Review of a minibinder against 2-amino-4-hydroxy-6-hydroxymethyldihydropteridine pyrophosphokinase

The target is bacterial 2-amino-4-hydroxy-6-hydroxymethyldihydropteridine pyrophosphokinase.

Target sequence: MSIAILSFGSNLGNKLQHIRNSILDIKSDKKIKILRYSNIYETEPIGVVGQNNFYNCVITIKTEYTSGELLQFLQSVEIKNGRTREYKWSPRTIDIDIIDFDRMILESEILTLPHPRMHERKFVLLPMKEVYPDYIHPKFNMDIDTMIDKITGQYCYNLNLENWYHE

Starting sequence of the 65-residue minibinder: MENPFTALGKERRAREQLRPLMAAVRRSRGSAQGEADKRELREALGYLGRRLSQEFIREVLEVLQ

In silico complex, binder last:
């Protein structure tokens, strides 16, 4: 069985419910066990004032899927929970990314692991600190605090919603 | 065909959506249309920015100056 780190984001409609619904679909799958949930973080869109903020969280899972199979499964979850036509720039109400899979370094046509931008994103790293505090980036050999310290100008704060992932 | 659900697929699609808006701003700089083009680019960046590298975000912000 493999350990993976998944990131969730939503900025349209009932943001919390979109994240909850996606997690329910993941939790119900027979090949996945959710190990830890972060809290919900609220982040401002980059470079813009007055747009809706994002809700973000990170989970850790144990899974029988390969990284490619997990990607395909998560695509189906995004499609089921995701599309809206409200904004031409944001075709999805939920965005799910694989951040890490067994600390693999993989660069293929279909998948790059770890996520190529995870080290630049407080909305990944801050919640990730809750669910995998001892993580060392396998390519850069940096801990989470070191990666966070290199980021300037991103507003990302914990909403402190206890047990938000319960129905 | 590039899978649009991968990290790099999402990033490439976001860049492809922004590049025409950036070009429009460069062409219309210094005019009333230029301010309208900047507003559209800012809106797009707000929605798409989480999919981009910090390097590309800096490029967009330079165009908006």
């Amino acid at each position: 069985m493999s350990i993976a780190i998944l990131s969730f984001g939503s900025n349209l409609g009932n943001k919390l419910q979109h994240i909850r619904n996606s997690i329910l679909d993941i939790k119900s799958d027979k090949k996945i066990k959710i190990l830890r949930y972060s809290n919900i973080y609220e982040t401002e869109p980059i470079g813009v004032v007055g747009q809706n903020n994002f809700y973000n969280c990170v989970i850790t899972i144990k899974t029988e899927y390969t990284s490619g199979e997990l990607l395909q499964f998560l695509q189906s979850v995004e499609i089921k929970n995701g599309r809206t036509r409200e904004y031409k720039w944001s075709p999805r109400t939920i965005d799910i990314d694989i951040i890490d899979f067994d600390r693999m370094i993989l660069e293929s046509e279909i998948l790059t692991l770890p996520h190529p931008r995870m080290h630049e994103r407080k909305f990944v790293l801050l919640p990730m600190k809750e669910v995998y505090p001892d993580y060392i980036h396998p390519k850069f050999n940096m801990d989470i605090d070191t990666m966070i310290d290199k980021i300037t100008g991103q507003y990302c704060y914990n909403l402190n919603l206890e047990n938000w992932y319960h129905e | 065909m590039e899978n649009p659900f991968t990290a790099l697929g999402k990033e490439r699609r976001a860049r492809e959506q922004l590049r025409p808006l950036m070009a429009a701003v460069r062409r219309s700089r210094g005019s009333a249309q230029g301010e309208a083009d900047k507003r559209e680019l800012r809106e797009a960046l707000g929605y798409l920015g989480r999919r981009l590298s910090q390097e590309f975000i800096r490029e967009v912000l330079e165009v908006l100056q």

Nothing here has been measured; every structure and every outcome is a computed prediction.

The first variant makes the replacement Asn3Met in the binder's opening loop, where Asn3 hydrogen-bonds to target Gln75. The replacement is predicted to make the binder hold the target about as well as before. Met3 rests against target Ile110, and the backbone of binder Leu52 gains a hydrogen bond to target Arg121. The new contacts may simply offset the lost bond. The starting design remains the parent sequence, the best so far and the basis for the next variant.

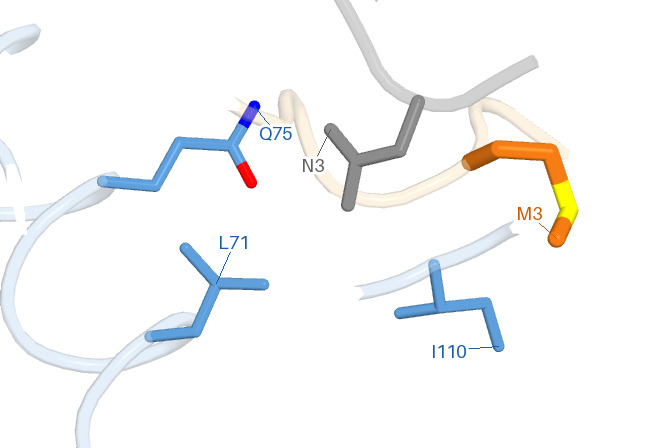
Asn3Met near target Leu71, Gln75 and Ile110, with the old side chain gray, the new one orange and target residues blue. These views use one predicted model apiece and draw its polar contacts as dashes; the discussion ignores those that don't recur across predictions.

Ala7Met and Glu11Gly come together in the binder's first helix. Ala7 lies against target His115 and Pro116, while Glu11 forms a salt bridge with target Arg117. When introduced, the pair impairs predicted binding and is dropped. The variant cannot be placed reliably on the target. Crowding by methionine, loss of the salt bridge and a helix loosened by glycine are all plausible causes.

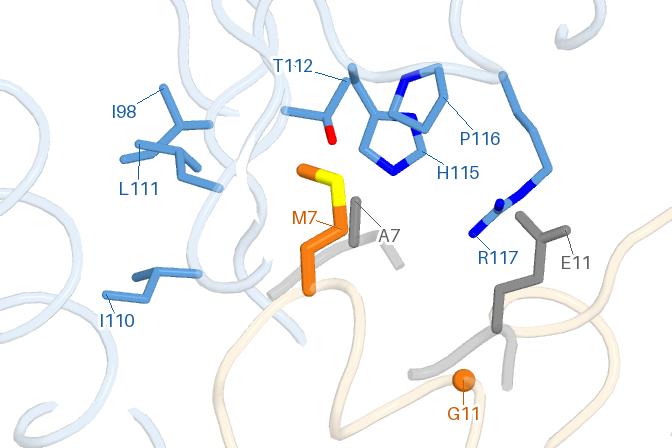
Ala7Met and Glu11Gly, with target residues including Thr112, His115, Pro116 and Arg117.

Asn3Arg is combined with Ala7Met, changing the binder residues that meet target Gln75 and target His115 and Pro116, respectively. In this variant, the modelled hold on the target is weaker, and the parent sequence stays. Its contacts are uncertain. Ala7Met recurs here, which suggests limited room at that position, although it is never tested alone.

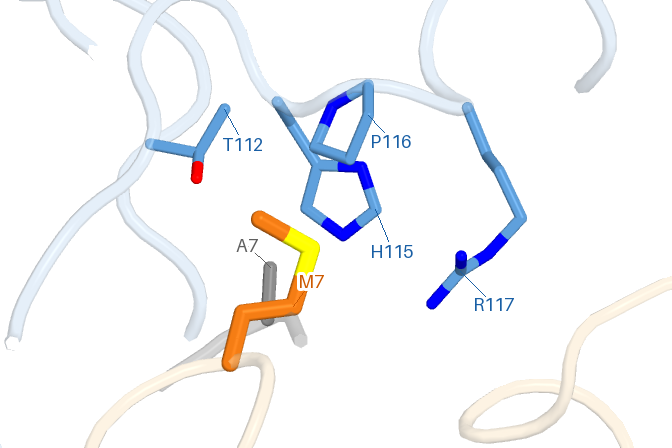
Ala7Met beside target Thr112, His115, Pro116 and Arg117.

Pro4Leu alters a binder loop residue with no lasting target contact. The prediction: essentially no change in binding. Leu4 finds no stable partner either, which probably explains the result. The backbone bond from binder Leu52 to target Arg121 appears again, but the replacement is not kept.

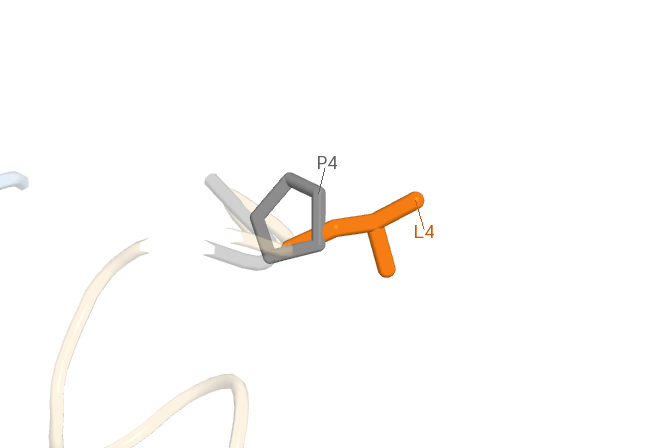
Pro4Leu, with no target residue near enough to be drawn.

The Arg51Lys and Ser53Met variant is built from the same parent sequence. Arg51, in the binder's second helix, forms a salt bridge with target Asp95, and Ser53, in the following loop, touches target Arg117. The variant is predicted to be by far the weaker binder and is discarded. No dependable bound arrangement emerges. Lysine keeps the charge but may lack arginine's reach, and methionine may be too large for the serine's place; the two effects cannot be separated.

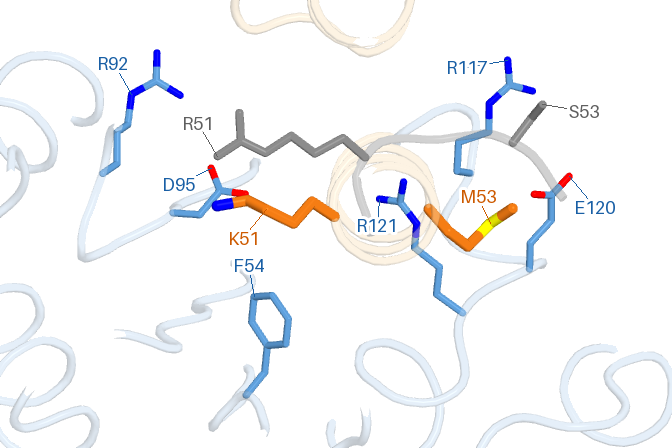
Arg51Lys and Ser53Met laid onto the earlier design's pose, with target residues including Asp95, Arg117 and Arg121.

Ala7Glu and Leu21Glu put acids in the binder's first helix, where Ala7 meets target His115 and Pro116 and Leu21 leans on target Trp89. Together they make the design bind worse in the prediction, and neither is retained. The new contacts are unresolved, but either replacement could be costly, since a charged group is a poor substitute in a nonpolar contact.

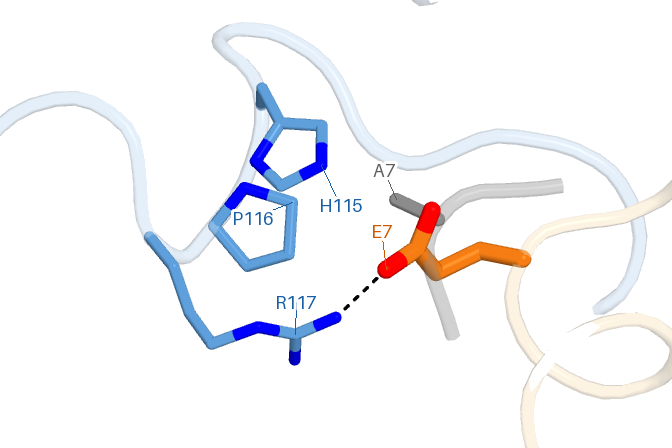
Ala7Glu next to target His115, Pro116 and Arg117.

Leu8Gln is paired with Glu40Arg. Binder Leu8 touches target Pro116, while Glu40, in the binder's second helix, pairs with target Lys88 and lies against target Trp89. Introducing them impairs computed binding, so the parent sequence stands. With the placement uncertain, the likely reasons are a lost hydrophobic contact, repulsion between the new arginine and target Lys88, or both.

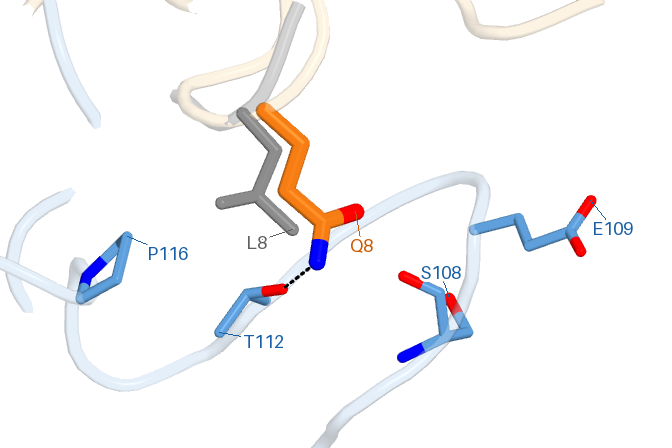
Leu8Gln with target Ser108, Glu109, Thr112 and Pro116.

Pro4Tyr puts an aromatic ring at the binder loop position that lacks a regular partner. The variant's predicted hold is about the same, and it is not carried forward. Tyr4 makes no persistent contact. Elsewhere, binder Arg50 gains a hydrogen bond to target Ser7 and a salt bridge to target Asp97, and the binder's Leu52 backbone bonds to target Arg121. These additions bring no evident benefit.

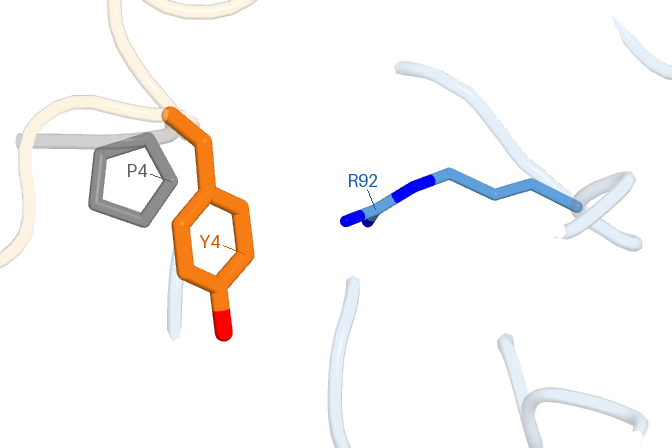
Pro4Tyr near target Arg92.

Glu11Asn, on its own, replaces the binder glutamate that pairs with target Arg117. The computed result: a worse binder, which is set aside. Its position on the target is uncertain, but a shorter, neutral side chain cannot form the salt bridge. A need for that bridge would also fit the variant containing Glu11Gly.

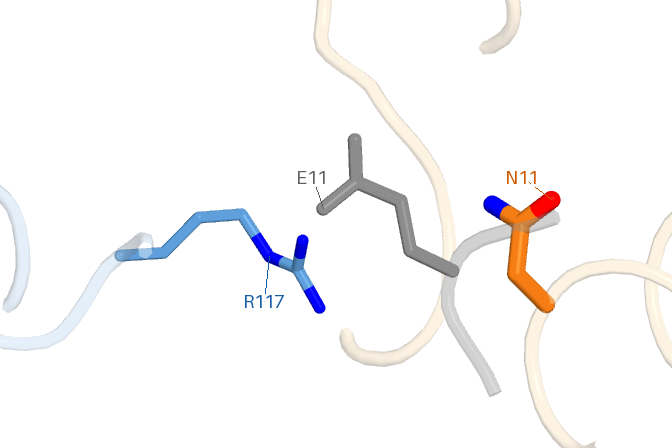
Glu11Asn beside target Arg117.

The Leu8Ile and Leu52Asn variant changes the binder leucine resting on target Pro116 and a loop leucine that only grazes target Arg121. Against the parent sequence, it is predicted to be the weaker binder and is not kept. No reliable contacts can be read. Isoleucine branches close to the backbone and may suit the helix less well, while asparagine may alter the loop.

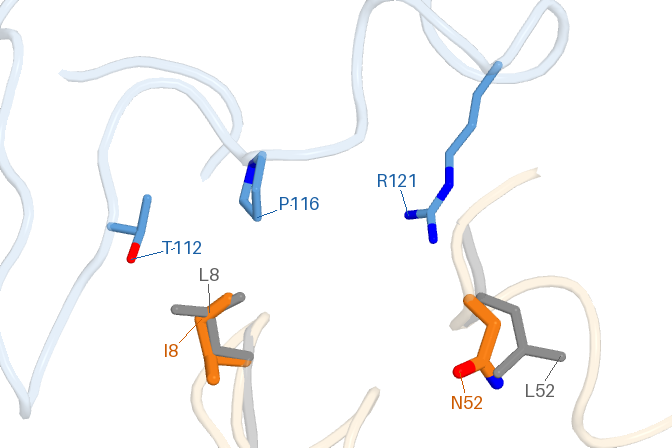
Leu8Ile and Leu52Asn with target Thr112, Pro116 and Arg121.

Arg50Tyr falls in the binder's second helix. Arg50 lies against target Phe54 and Phe123, hydrogen-bonds to target Asn56, pairs with target Asp95 and bonds through its backbone to target Arg121. The replacement is predicted to make the design bind better, and this variant becomes the parent sequence. Tyr50 keeps the phenylalanine contacts and the backbone bond, loses the bond to Asn56, and touches Asp95 without a salt bridge. Binder Lys10 now also presses against Asp95, and the binder's Arg51 backbone bonds to Arg121. This partly aromatic site may prefer a neutral occupant, since binder Lys10 and Arg51 already offer Asp95 positive charge.

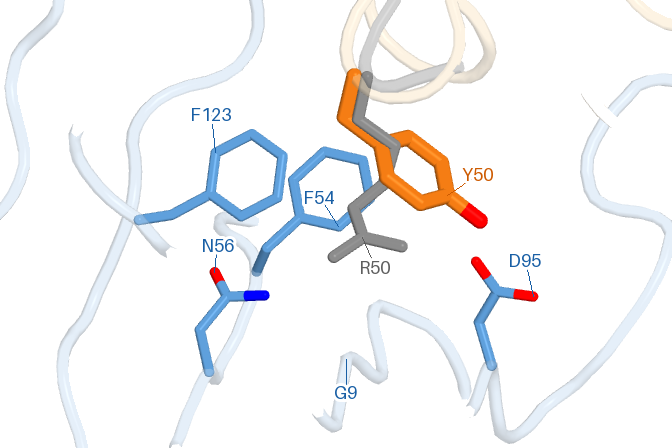
Arg50Tyr among target Gly9, Phe54, Asn56, Asp95 and Phe123.

Arg39Ala and Tyr50Gln follow in the same helix. Binder Arg39 has no consistent target contact, and Tyr50 touches target Phe54, Asp95 and Phe123. When introduced, the pair greatly improves predicted binding, and both enter the parent sequence. Gln50 retains the phenylalanine contacts and the backbone bond to target Arg121 while restoring the hydrogen bond to target Asn56; Ala39 has no regular partner. Binder Gln17 gains a bond to the backbone of target Trp89. The backbone bonds from binder Glu43 and Tyr47 to target Gln51 disappear, as does the added packing of Lys10. Glutamine plausibly suits the site by combining neutrality with hydrogen bonding, but Arg39Ala may share the credit.

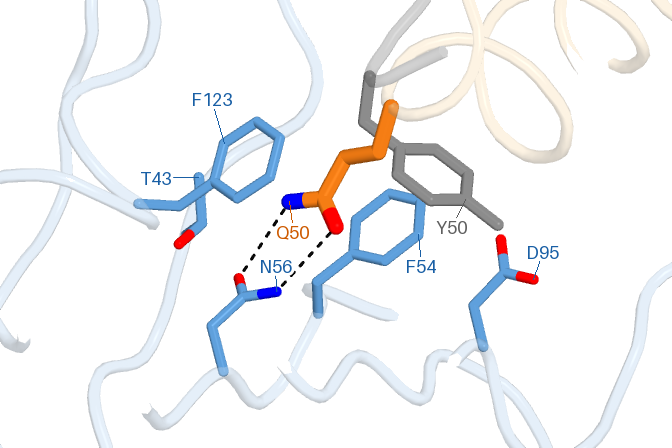
Tyr50Gln among target Thr43, Phe54, Asn56, Asp95 and Phe123.

Phe5Tyr adds a hydroxyl to the binder loop ring that sits against target Gln75, Ile79 and Arg92. In this variant, the expected hold on the target is essentially unchanged, and Phe5 stays. Tyr5 touches the same residues, suggesting that the ring does the work.

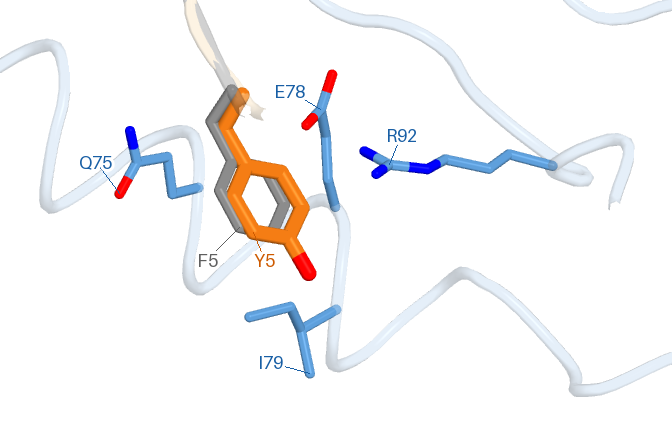
Phe5Tyr with target Gln75, Glu78, Ile79 and Arg92.

Gln17Glu changes the residue in the binder's first helix that hydrogen-bonds to the backbone of target Trp89. The prediction: no appreciable change in binding, so Gln17 remains. Glu17 loses the bond but lies against Trp89, as binder Glu43 now does. Either the bond contributes little or the packing compensates.

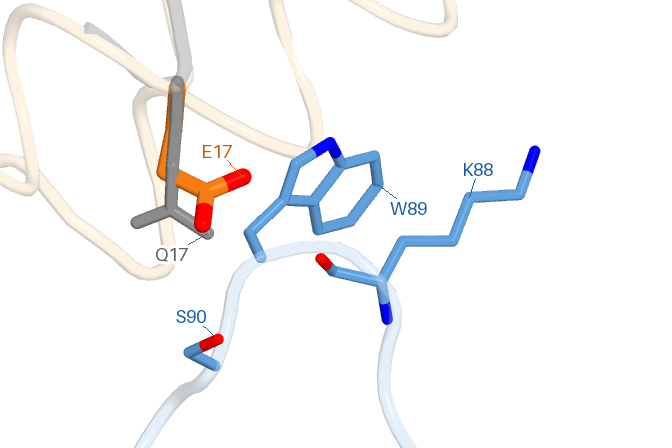
Gln17Glu beside target Lys88, Trp89 and Ser90.

The Leu52Asp variant is built from a parent sequence in which this loop leucine bonds through its backbone to target Arg121. It is predicted to be much the weaker binder and is rejected. Asp52 keeps that bond, and binder Glu11 gains packing against target Arg117, but binder Leu48 and Gln54 lose their packing against target Trp89 and Glu120, respectively. The local contact does not explain so large a drop. Leucine may help position the binder's own helices, which would also fit the variant containing Leu52Asn.

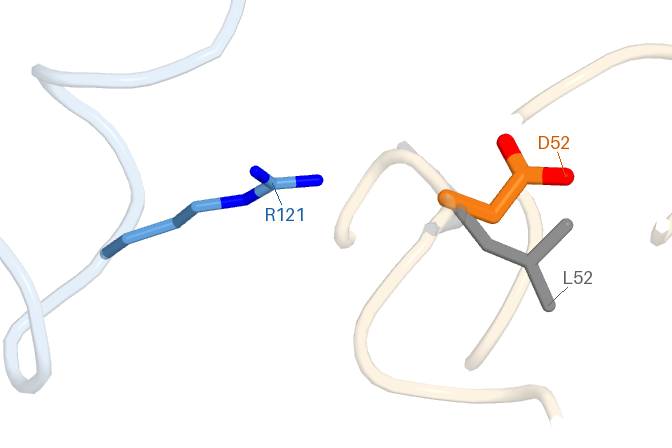
Leu52Asp next to target Arg121.

Glu2Leu and Thr6Ser lie in the binder's opening loop, where Glu2 just brushes target Glu109 and Thr6 skims target Leu71 and Ile110. Together they make the design bind better in the prediction, and both are kept. The new side chains remain marginal contacts. However, the backbones of binder Met1 and Asn3 gain hydrogen bonds to Glu109, and Asn3 settles against Ile110, while binder Leu48 leaves target Trp89. Removing an acid near Glu109 may let the loop approach more closely, though neither replacement is tested alone.

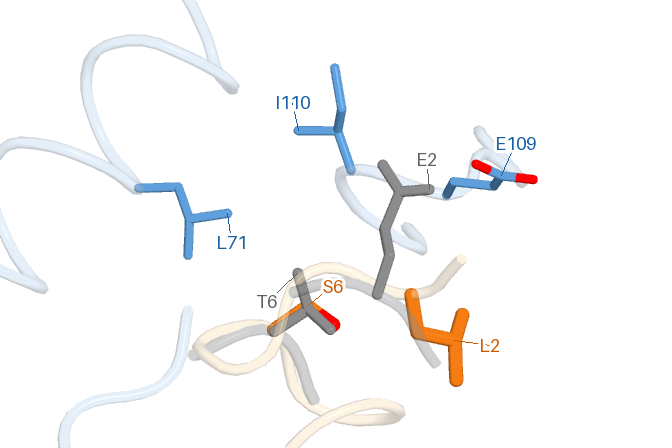
Glu2Leu and Thr6Ser with target Leu71, Glu109 and Ile110.

The best design overall carries Glu2Leu, Thr6Ser, Arg39Ala and Arg50Gln. It is predicted to bind far better than the starting design, and its interface is modelled with confidence.

Final sequence: MLNPFSALGKERRAREQLRPLMAAVRRSRGSAQGEADKAELREALGYLGQRLSQEFIREVLEVLQ

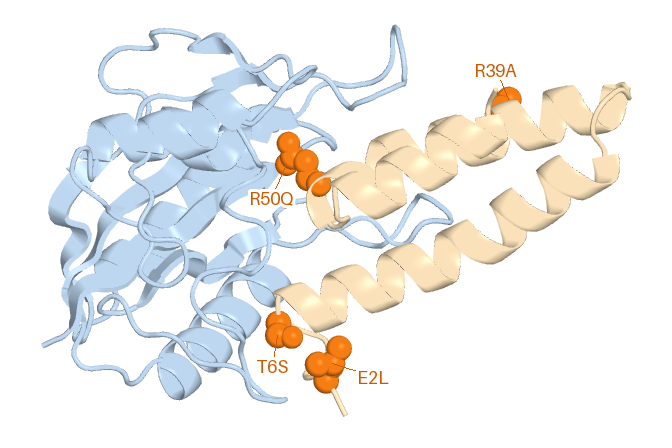
The whole final complex, with the target pale blue, the binder pale orange and side chains that differ from the start as orange spheres.

The predictions favor a neutral side chain at binder position 50 that can lie against target Phe54 and Phe123. Glutamine, which also reaches target Asn56, does best, in company with Ala39. The favored design keeps complementary charges elsewhere: binder Glu11 with target Arg117, binder Arg51 with target Asp95, binder Glu40 with target Lys88, and binder Lys10 with target Glu78, Asp95 and Asp97. Of these, only Glu11 is tested alone, and Lys10 is never varied.

For the nonpolar contacts, the predictions favor keeping the binder's small Ala7 and its Leu8 against target Pro116, its Leu21 against target Trp89, and an aromatic ring at position 5 against target Gln75 and Ile79. Binder position 52 appears to need leucine, even though its contact runs through the backbone. In the binder's opening loop, Leu2 and Ser6 are favored as a pair, while position 4 tolerates leucine or tyrosine without gain.

The clearest things to avoid in the binder are aspartate at 52 and loss of the acid at 11. On the less certain evidence of paired replacements, the predictions also disfavor bulk or charge at 7, glutamine or isoleucine at 8, an acid at 21, charge reversal at 40, and lysine at 51 together with methionine at 53.